Interviewer: The starting design is a 69-residue minibinder: SSEEEFLAELARVMAAREKGYEENLEKVKAEKRKEGNDNDEETKEEGEEFARPAMATMAENMLEEYRQQ

Its target is a type 1 periplasmic binding fold superfamily protein from Bacteroidota: MQSKIKKSITALLLITSISACKKDKELPPVEENELITTIRLKFTNKANASDVKFYDWKDLDGQGGNAPSIDQVILSQNSMYKLEIASILNETAVPAGDIKQEIKDEAHAHLFVYKPLPASLLAVTITDRDKNNLPIGFVADLATTTAGSGKLQIILRHQMGSKNGTEQPGSTDLDASFDLTIQ

This is the structural model for those sequences.
């Protein structure tokens, strides 16, 4: 009789231990919509509306473990472009997460920063604004002059409660660089 | 000095940008005329609204790069 009672107590303790582990499994899953794997840029030449170019930055790290796949951006010299961020995706999700819409819904807390490297390569001027009249960066004017090569770094800043039009407050959600050639 | 070299480079870049803007504006006017829109003054005004902030942004970016050296 006592051996059956001892086995029953042991099984109850094991069940209790399993229940404690289940509490850790009730934590909300990490939101996959916070992971950015893909940015697509759209360039439209203001002097030739049929000159429309799309370029992708893809970093599917975590599934492949590889370096980002980065398109070479090729633009004409002495040109005026409209630059748009056409999409921002989490492609590890099924269906793929639409991060651009999430950023739009929180535009008051987000700022894109565009950094040509070298600084003389081109100029980017953000033209879209949030409801507080601060820049966002989904849409910009981009000017090229002389032929050259370099990078365009695109940084997404998250600035909840601190956005002031500068890059300094907050934290970085994305840091993506495109290789760029002006010809 | 390094400051003098930077200021000379800034001046060259700004002059090249202005020349590039003028050449592009002529292309935009030509394209507008092919489409039947020969309002060159409107096209010039639109181009200036683009070029002014672009040149200011370029100068600011070059200054920031120089200061970080």
């Amino acid at each position: 009789m006592q051996s059956k009672i001892k086995k029953s107590i042991t099984a109850l303790l094991l069940i209790t231990s399993i229940s404690a582990c289940k509490k850790d499994k009730e934590l909300p899953p990490v939101e996959e919509n916070e992971l950015i794997t893909t940015i697509r840029l759209k360039f439209t030449n203001k002097a030739n509306a049929s000159d429309v170019k799309f370029y992708d930055w893809k970093d599917l790290d975590g599934q492949g473990g590889n370096a980002p796949s980065i398109d070479q951006v090729i633009l004409s010299q002495n040109s005026m472009y409209k630059l748009e961020i056409a999409s921002i995706l989490n492609e590890t999700a099924v269906p793929a997460g639409d991060i651009k819409q999430e950023i739009k819904d929180e535009a008051h807390a987000h700022l894109f920063v565009y950094k040509p490297l070298p600084a003389s390569l081109l100029a980017v001027t953000i033209t879209d604004r949030d409801k507080n009249n601060l820049p966002i960066g989904f849409v910009a004017d981009l000017a090229t002059t002389t032929a050259g090569s370099g990078k365009l770094q695109i940084i997404l800043r998250h600035q909840m409660g601190s956005k002031n039009g500068t890059e300094q407050p907050g934290s970085t959600d994305l840091d993506a660089s495109f290789d760029l050639t002006i010809q | 000095s390094s400051e003098e070299e930077f200021l000379a480079e800034l001046a060259r870049v700004m002059a090249a940008r202005e020349k590039g803007y003028e050449e592009n504006l002529e292309k935009v006017k030509a394209e507008k005329r092919k489409e039947g829109n020969d309002n060159d003054e409107e096209t010039k005004e639109e181009g200036e609204e683009f070029a002014r902030p672009a040149m200011a942004t370029m100068a600011e970016n070059m200054l920031e790069e120089y200061r970080q050296q």

How does the binder sit?

Designer: All structures and outcomes here, however plausible, are computed rather than measured. Two helices meet the target. On the first, R17 rests against target T145, Y21 and N24 against target M80, and V28 and E31 against target A47. On the second, F50, T57 and M58 lie across the target's strands, while M62 and E65 reach its loop at A119.

Interviewer: What happens with F50N and M58Y?

Designer: The pair is predicted to be damaging. In the baseline, our best design so far, F50 touches target K46, M80, D141 and A143, and M58 touches target S120, L122 and A123. The variant has no reliable placement. Asparagine may give up nonpolar surface and tyrosine may fit poorly, but their effects cannot be separated.

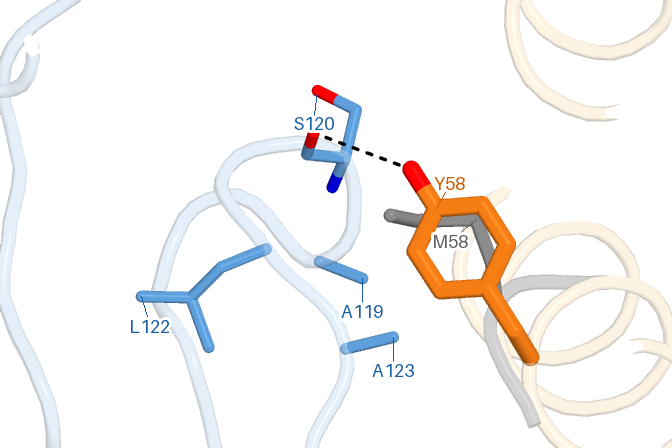
Binder M58Y beside target A119, S120, L122 and A123, with the old side chain gray, the new one orange and target residues blue. Each close-up shows one of several predicted models, with close polar atoms joined by dashes; the text counts only contacts that most of the models share.

Interviewer: And E23D with E65D?

Designer: This trial is also predicted to be damaging. Binder E23 hydrogen-bonds to target N78, and E65 to the backbone of target A119. Aspartate keeps the charge but may be too short to reach, though the new pose is too uncertain to tell.

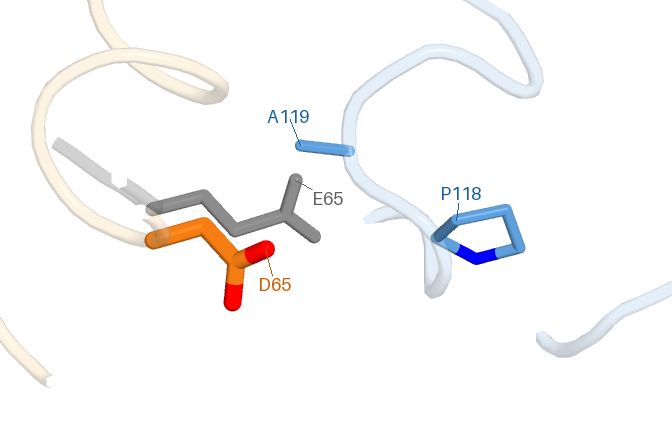
Binder E65D with target P118 and A119.

Interviewer: Suppose E23D comes with M58K?

Designer: The prediction is again damaging, with no dependable pose. Besides shortening the partner of target N78, this puts a charge where methionine meets target L122 and A123, which is probably unfavorable.

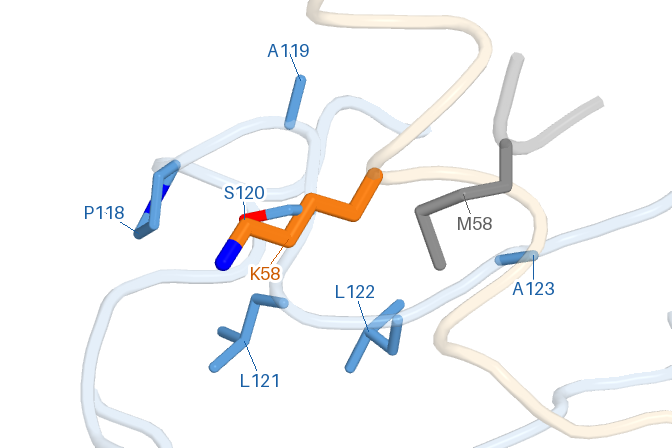
Binder M58K, laid onto the earlier pose, near target S120, L122 and A123.

Interviewer: What about N61M and M62P?

Designer: Together they are predicted to be damaging. N61 only grazes target P116 and A119, whereas M62 lies against target A119 and S120. Proline could remove that packing and disrupt the second helix, although the variant cannot be placed with confidence.

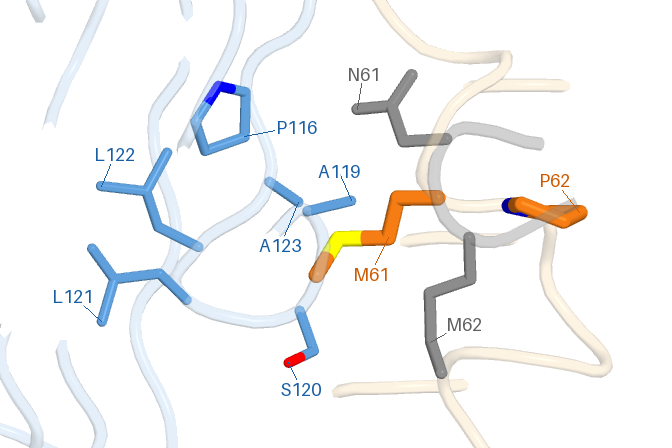
Binder N61M and M62P near target P116, A119 and S120.

Interviewer: How do R17H and E31Q fare?

Designer: They are predicted to be advantageous, and both enter the baseline. Histidine keeps arginine's contact with target T145, while glutamine sits more loosely against target A47 than glutamate does. These contacts don't explain the gain.

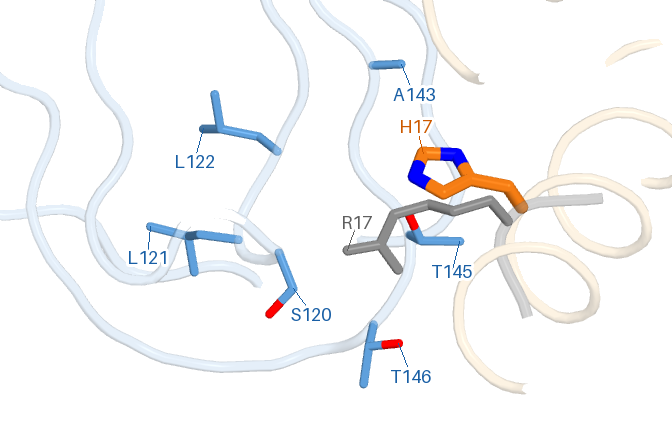
Binder R17H near target A143, T145 and T146.

Interviewer: What do Y21F and A54I do?

Designer: Their predicted effect is damaging. F21 still meets target M80, without tyrosine's hydroxyl. On the second helix, isoleucine turns alanine's glancing contact into packing against target A123, D141 and A143, but binder F50 loses target A143. Either the missing hydroxyl or competition between neighbors could be responsible.

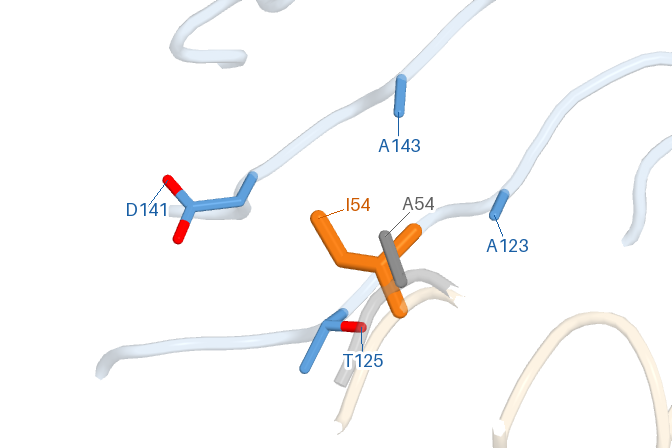
Binder A54I with target A123, T125, D141 and A143.

Interviewer: And A16S with F50Y?

Designer: That combination is predicted to be damaging. Position 16 remains marginal, near target T145 and T146. The binder shifts, bringing its Q31 against target A47, and Y50 keeps target M80 and D141 but loses K46, L142 and A143. The added hydroxyl may suit this largely nonpolar patch poorly.

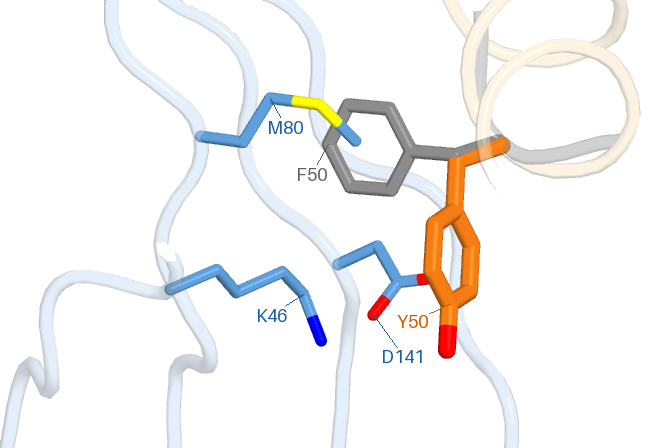
Binder F50Y with target K46, M80 and D141, the old binder laid onto the new pose.

Interviewer: What does E65V do alone?

Designer: On this baseline it is predicted to be severely damaging. Valine cannot make glutamate's side-chain hydrogen bond to the backbone of target A119, and no trustworthy pose emerges. This version of the binder may depend on that attachment.

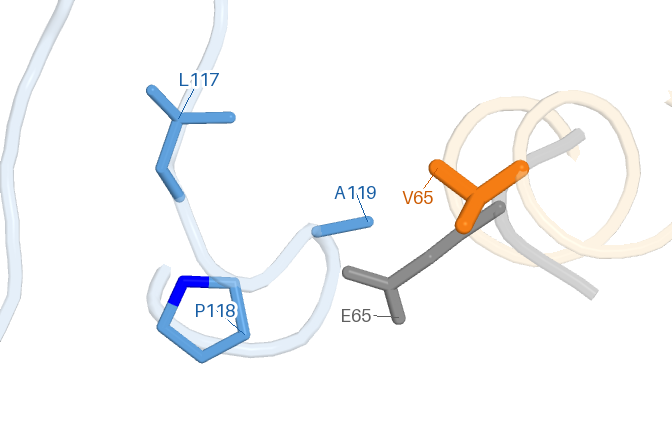
Binder E65V near target L117, P118 and A119.

Interviewer: What about G47L with A54I?

Designer: They are predicted to be strongly advantageous, and both are carried forward. G47 has no lasting contact, but leucine reaches target M80. I54 settles against target A123, V124, T125, L142 and A143, a surface alanine hardly reaches. Binder N24 gains a hydrogen bond to the backbone of target N78, and binder K27 and Q31 meet target A47, although H17 leaves target T145. Added nonpolar coverage probably helps, and replacing glycine may steady the helix. Since A54I also appears in a losing pair, it cannot take the credit alone.

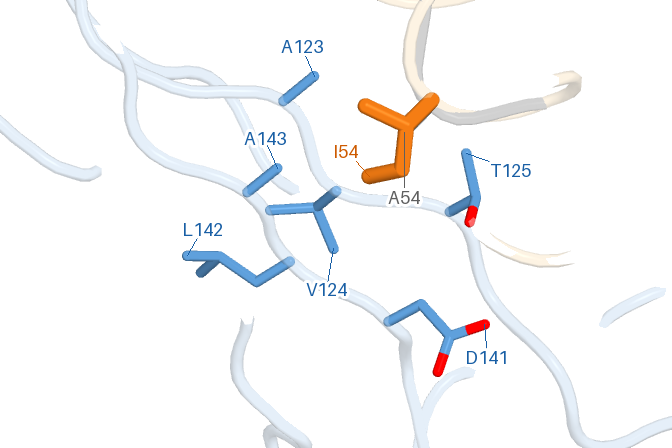
Binder A54I with target A123, V124, T125, L142 and A143, the old binder laid onto the new pose.

Interviewer: How about E23K and Q31V?

Designer: The prediction is severely damaging, and the pose is unresolved. E23 has no stable contact in this baseline, but Q31 lies along target A47, N48 and A49 and hydrogen-bonds to the A49 backbone. Valine cannot supply that bond, though the charge reversal at 23 may matter too.

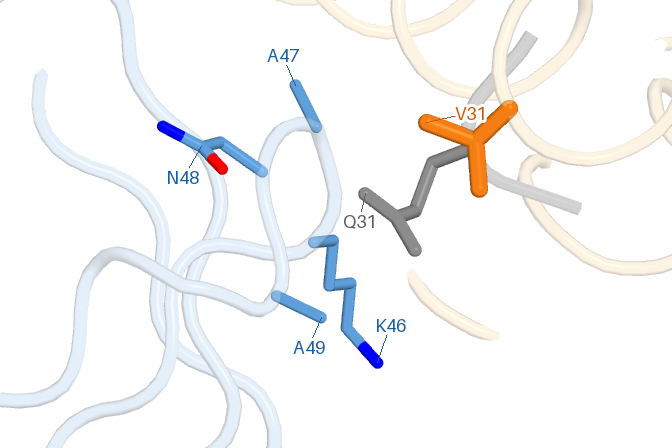
Binder Q31V, laid onto the earlier pose, near target A47, N48 and A49.

Interviewer: And Y21I with K27L?

Designer: These replacements are predicted to be highly damaging. Y21 touches target M80 and K27 touches target A47, and neither successor holds a contact. The binder shifts, and its I54 and T57 lose target T125. The longer side chains may help position both helices.

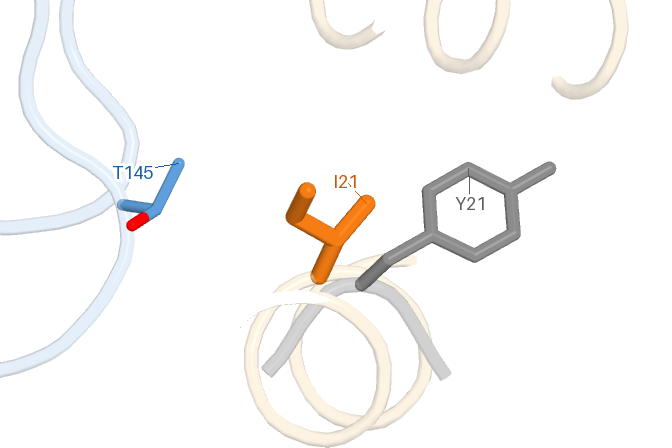
Binder Y21I with target T145, the old binder laid onto the new pose.

Interviewer: What follows from Q31E?

Designer: Restoring glutamate is predicted to be advantageous, so it joins the baseline. It keeps glutamine's contacts with target A47, N48 and A49, including the backbone hydrogen bond. Elsewhere, binder A16 gains target T145 and H17 gains target A143 and T145, while T57 loses target A123 and E65 loses target P118. The benefit may come from the charge or these distant adjustments, since the local contacts are unchanged.

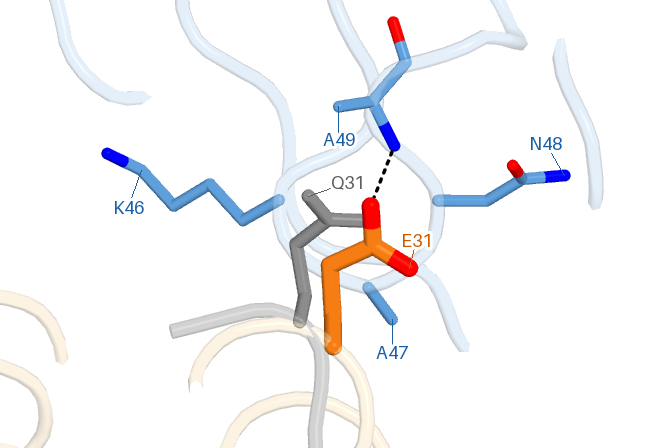
Binder Q31E beside target K46, A47, N48 and A49.

Interviewer: What happens with H17L and E23I?

Designer: This pair is predicted to be advantageous, and both stay. L17 keeps target T145 but not A143, and I23 merely brushes target N78, to which E23 was hydrogen-bonded. Binder T57 and E65 regain target A123 and P118 respectively, while binder V28 and E31 loosen from the target's K46 to N48 stretch. Leucine may suit the threonine methyl group or favor the helix, but the contacts offer no clear explanation.

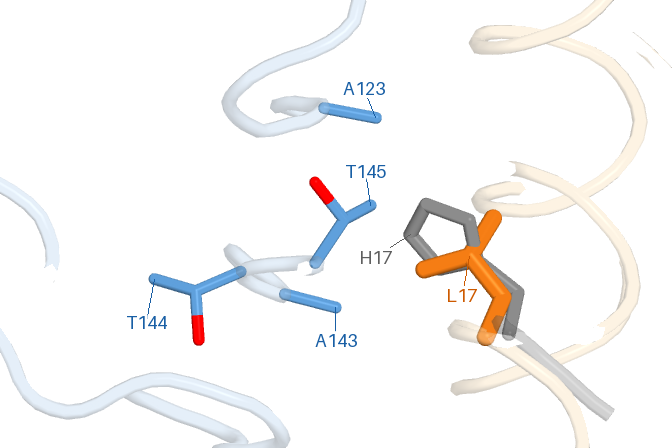
Binder H17L near target A123, A143, T144 and T145.

Interviewer: And N24S with E31N?

Designer: They are predicted to be tolerated, essentially neutral, so the baseline stands. S24 keeps target M80 but loses the bond to the target N78 backbone. N31 bonds to the backbone of target A47, a residue E31 only skims. Binder A16 and K19 pick up target N78, while F50 loses target A143. The gains and losses may cancel.

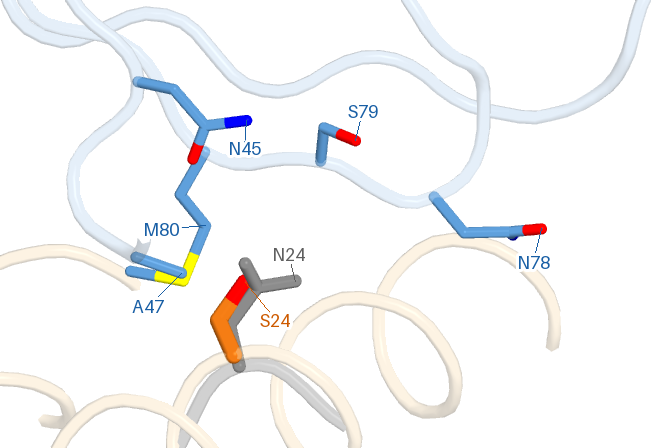
Binder N24S near target N78, S79 and M80.

Interviewer: What about V13L and E31M?

Designer: The prediction is tolerated, with no real change, and neither is kept. The longer L13 firms up faint contacts with target S120 and T145, while M31 remains peripheral around target A47. Binder N24 gains target A47, but Y21 loses target M80 and E65 loses target P118, perhaps offsetting the added packing.

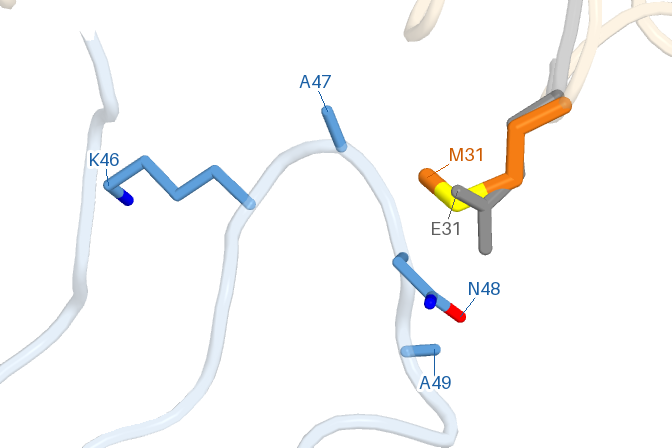
Binder E31M near target K46, A47, N48 and A49.

Interviewer: How do L17V and L47Y fare?

Designer: They are predicted to be severely damaging. The shorter valine nearly loses target T145, and binder A16 loses it too. Y47 still meets target M80, but its bulk may displace binder F50, which leaves target L142 and A143. A new I54 contact with target D141 and a T57 hydrogen bond to target T125 apparently cannot compensate.

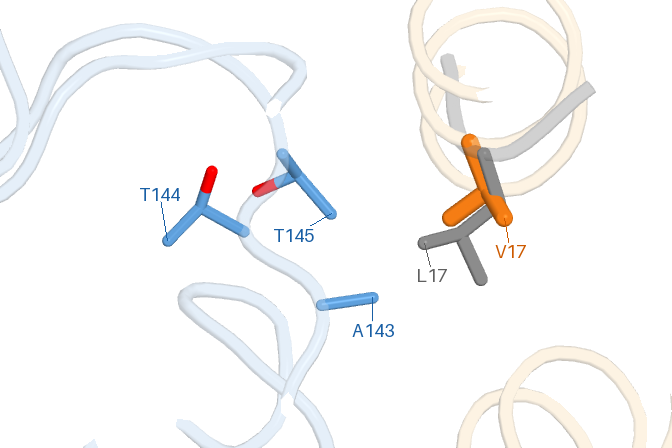
Binder L17V with target A143, T144 and T145.

Interviewer: And E65V on the present baseline?

Designer: Here it is predicted to be tolerated, about level, and it is not adopted. Valine gives up the packing on target P118 and the bond to target A119, which it now scarcely reaches. Binder T57 loses target A123 and M62 loses target A119, while the binder's A16 backbone bonds to target N78. Given the earlier severe loss, the interface probably now has enough support elsewhere.

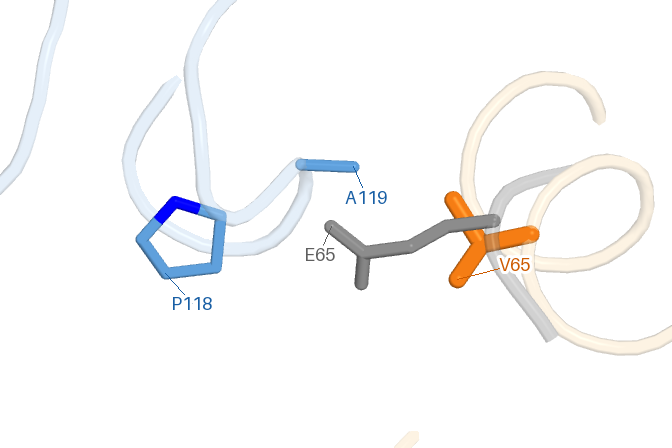
Binder E65V beside target P118 and A119.

Interviewer: Which design comes out best overall?

Designer: The one carrying R17L, E23I, G47L and A54I relative to the start. It is predicted to be far better, with a confidently modelled interface: SSEEEFLAELARVMAALEKGYEINLEKVKAEKRKEGNDNDEETKEELEEFARPIMATMAENMLEEYRQQ

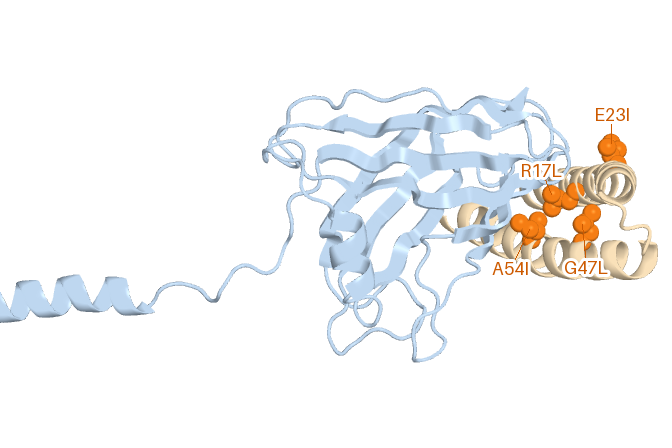
The final complex, with the target pale blue, the binder pale orange and side chains that differ from the start as orange spheres.

Interviewer: What does this target want from a binder?

Designer: The predictions favor a nonpolar second helix across the target's strands: L47 on target M80, F50 spanning target M80, L142 and A143, I54 on target A123, T125, L142 and A143, and M58 and M62 along the target's A119 to A123 stretch. On the first helix they favor leucine at 17 against target T145, tyrosine at 21 against target M80, and a long side chain at 27 reaching target A47. Most of this evidence comes from paired replacements, so individual preferences are inferences.

At the edges, glutamate is favored over glutamine at binder position 31 where they are directly compared, and the hydrogen bond from binder E65 seems to matter most before the rest of the interface fills out. The predictions disfavor combinations that make binder position 50 or 58 more polar, put proline at 62, pair valine at 17 with tyrosine at 47, or shorten 21 and 27 together.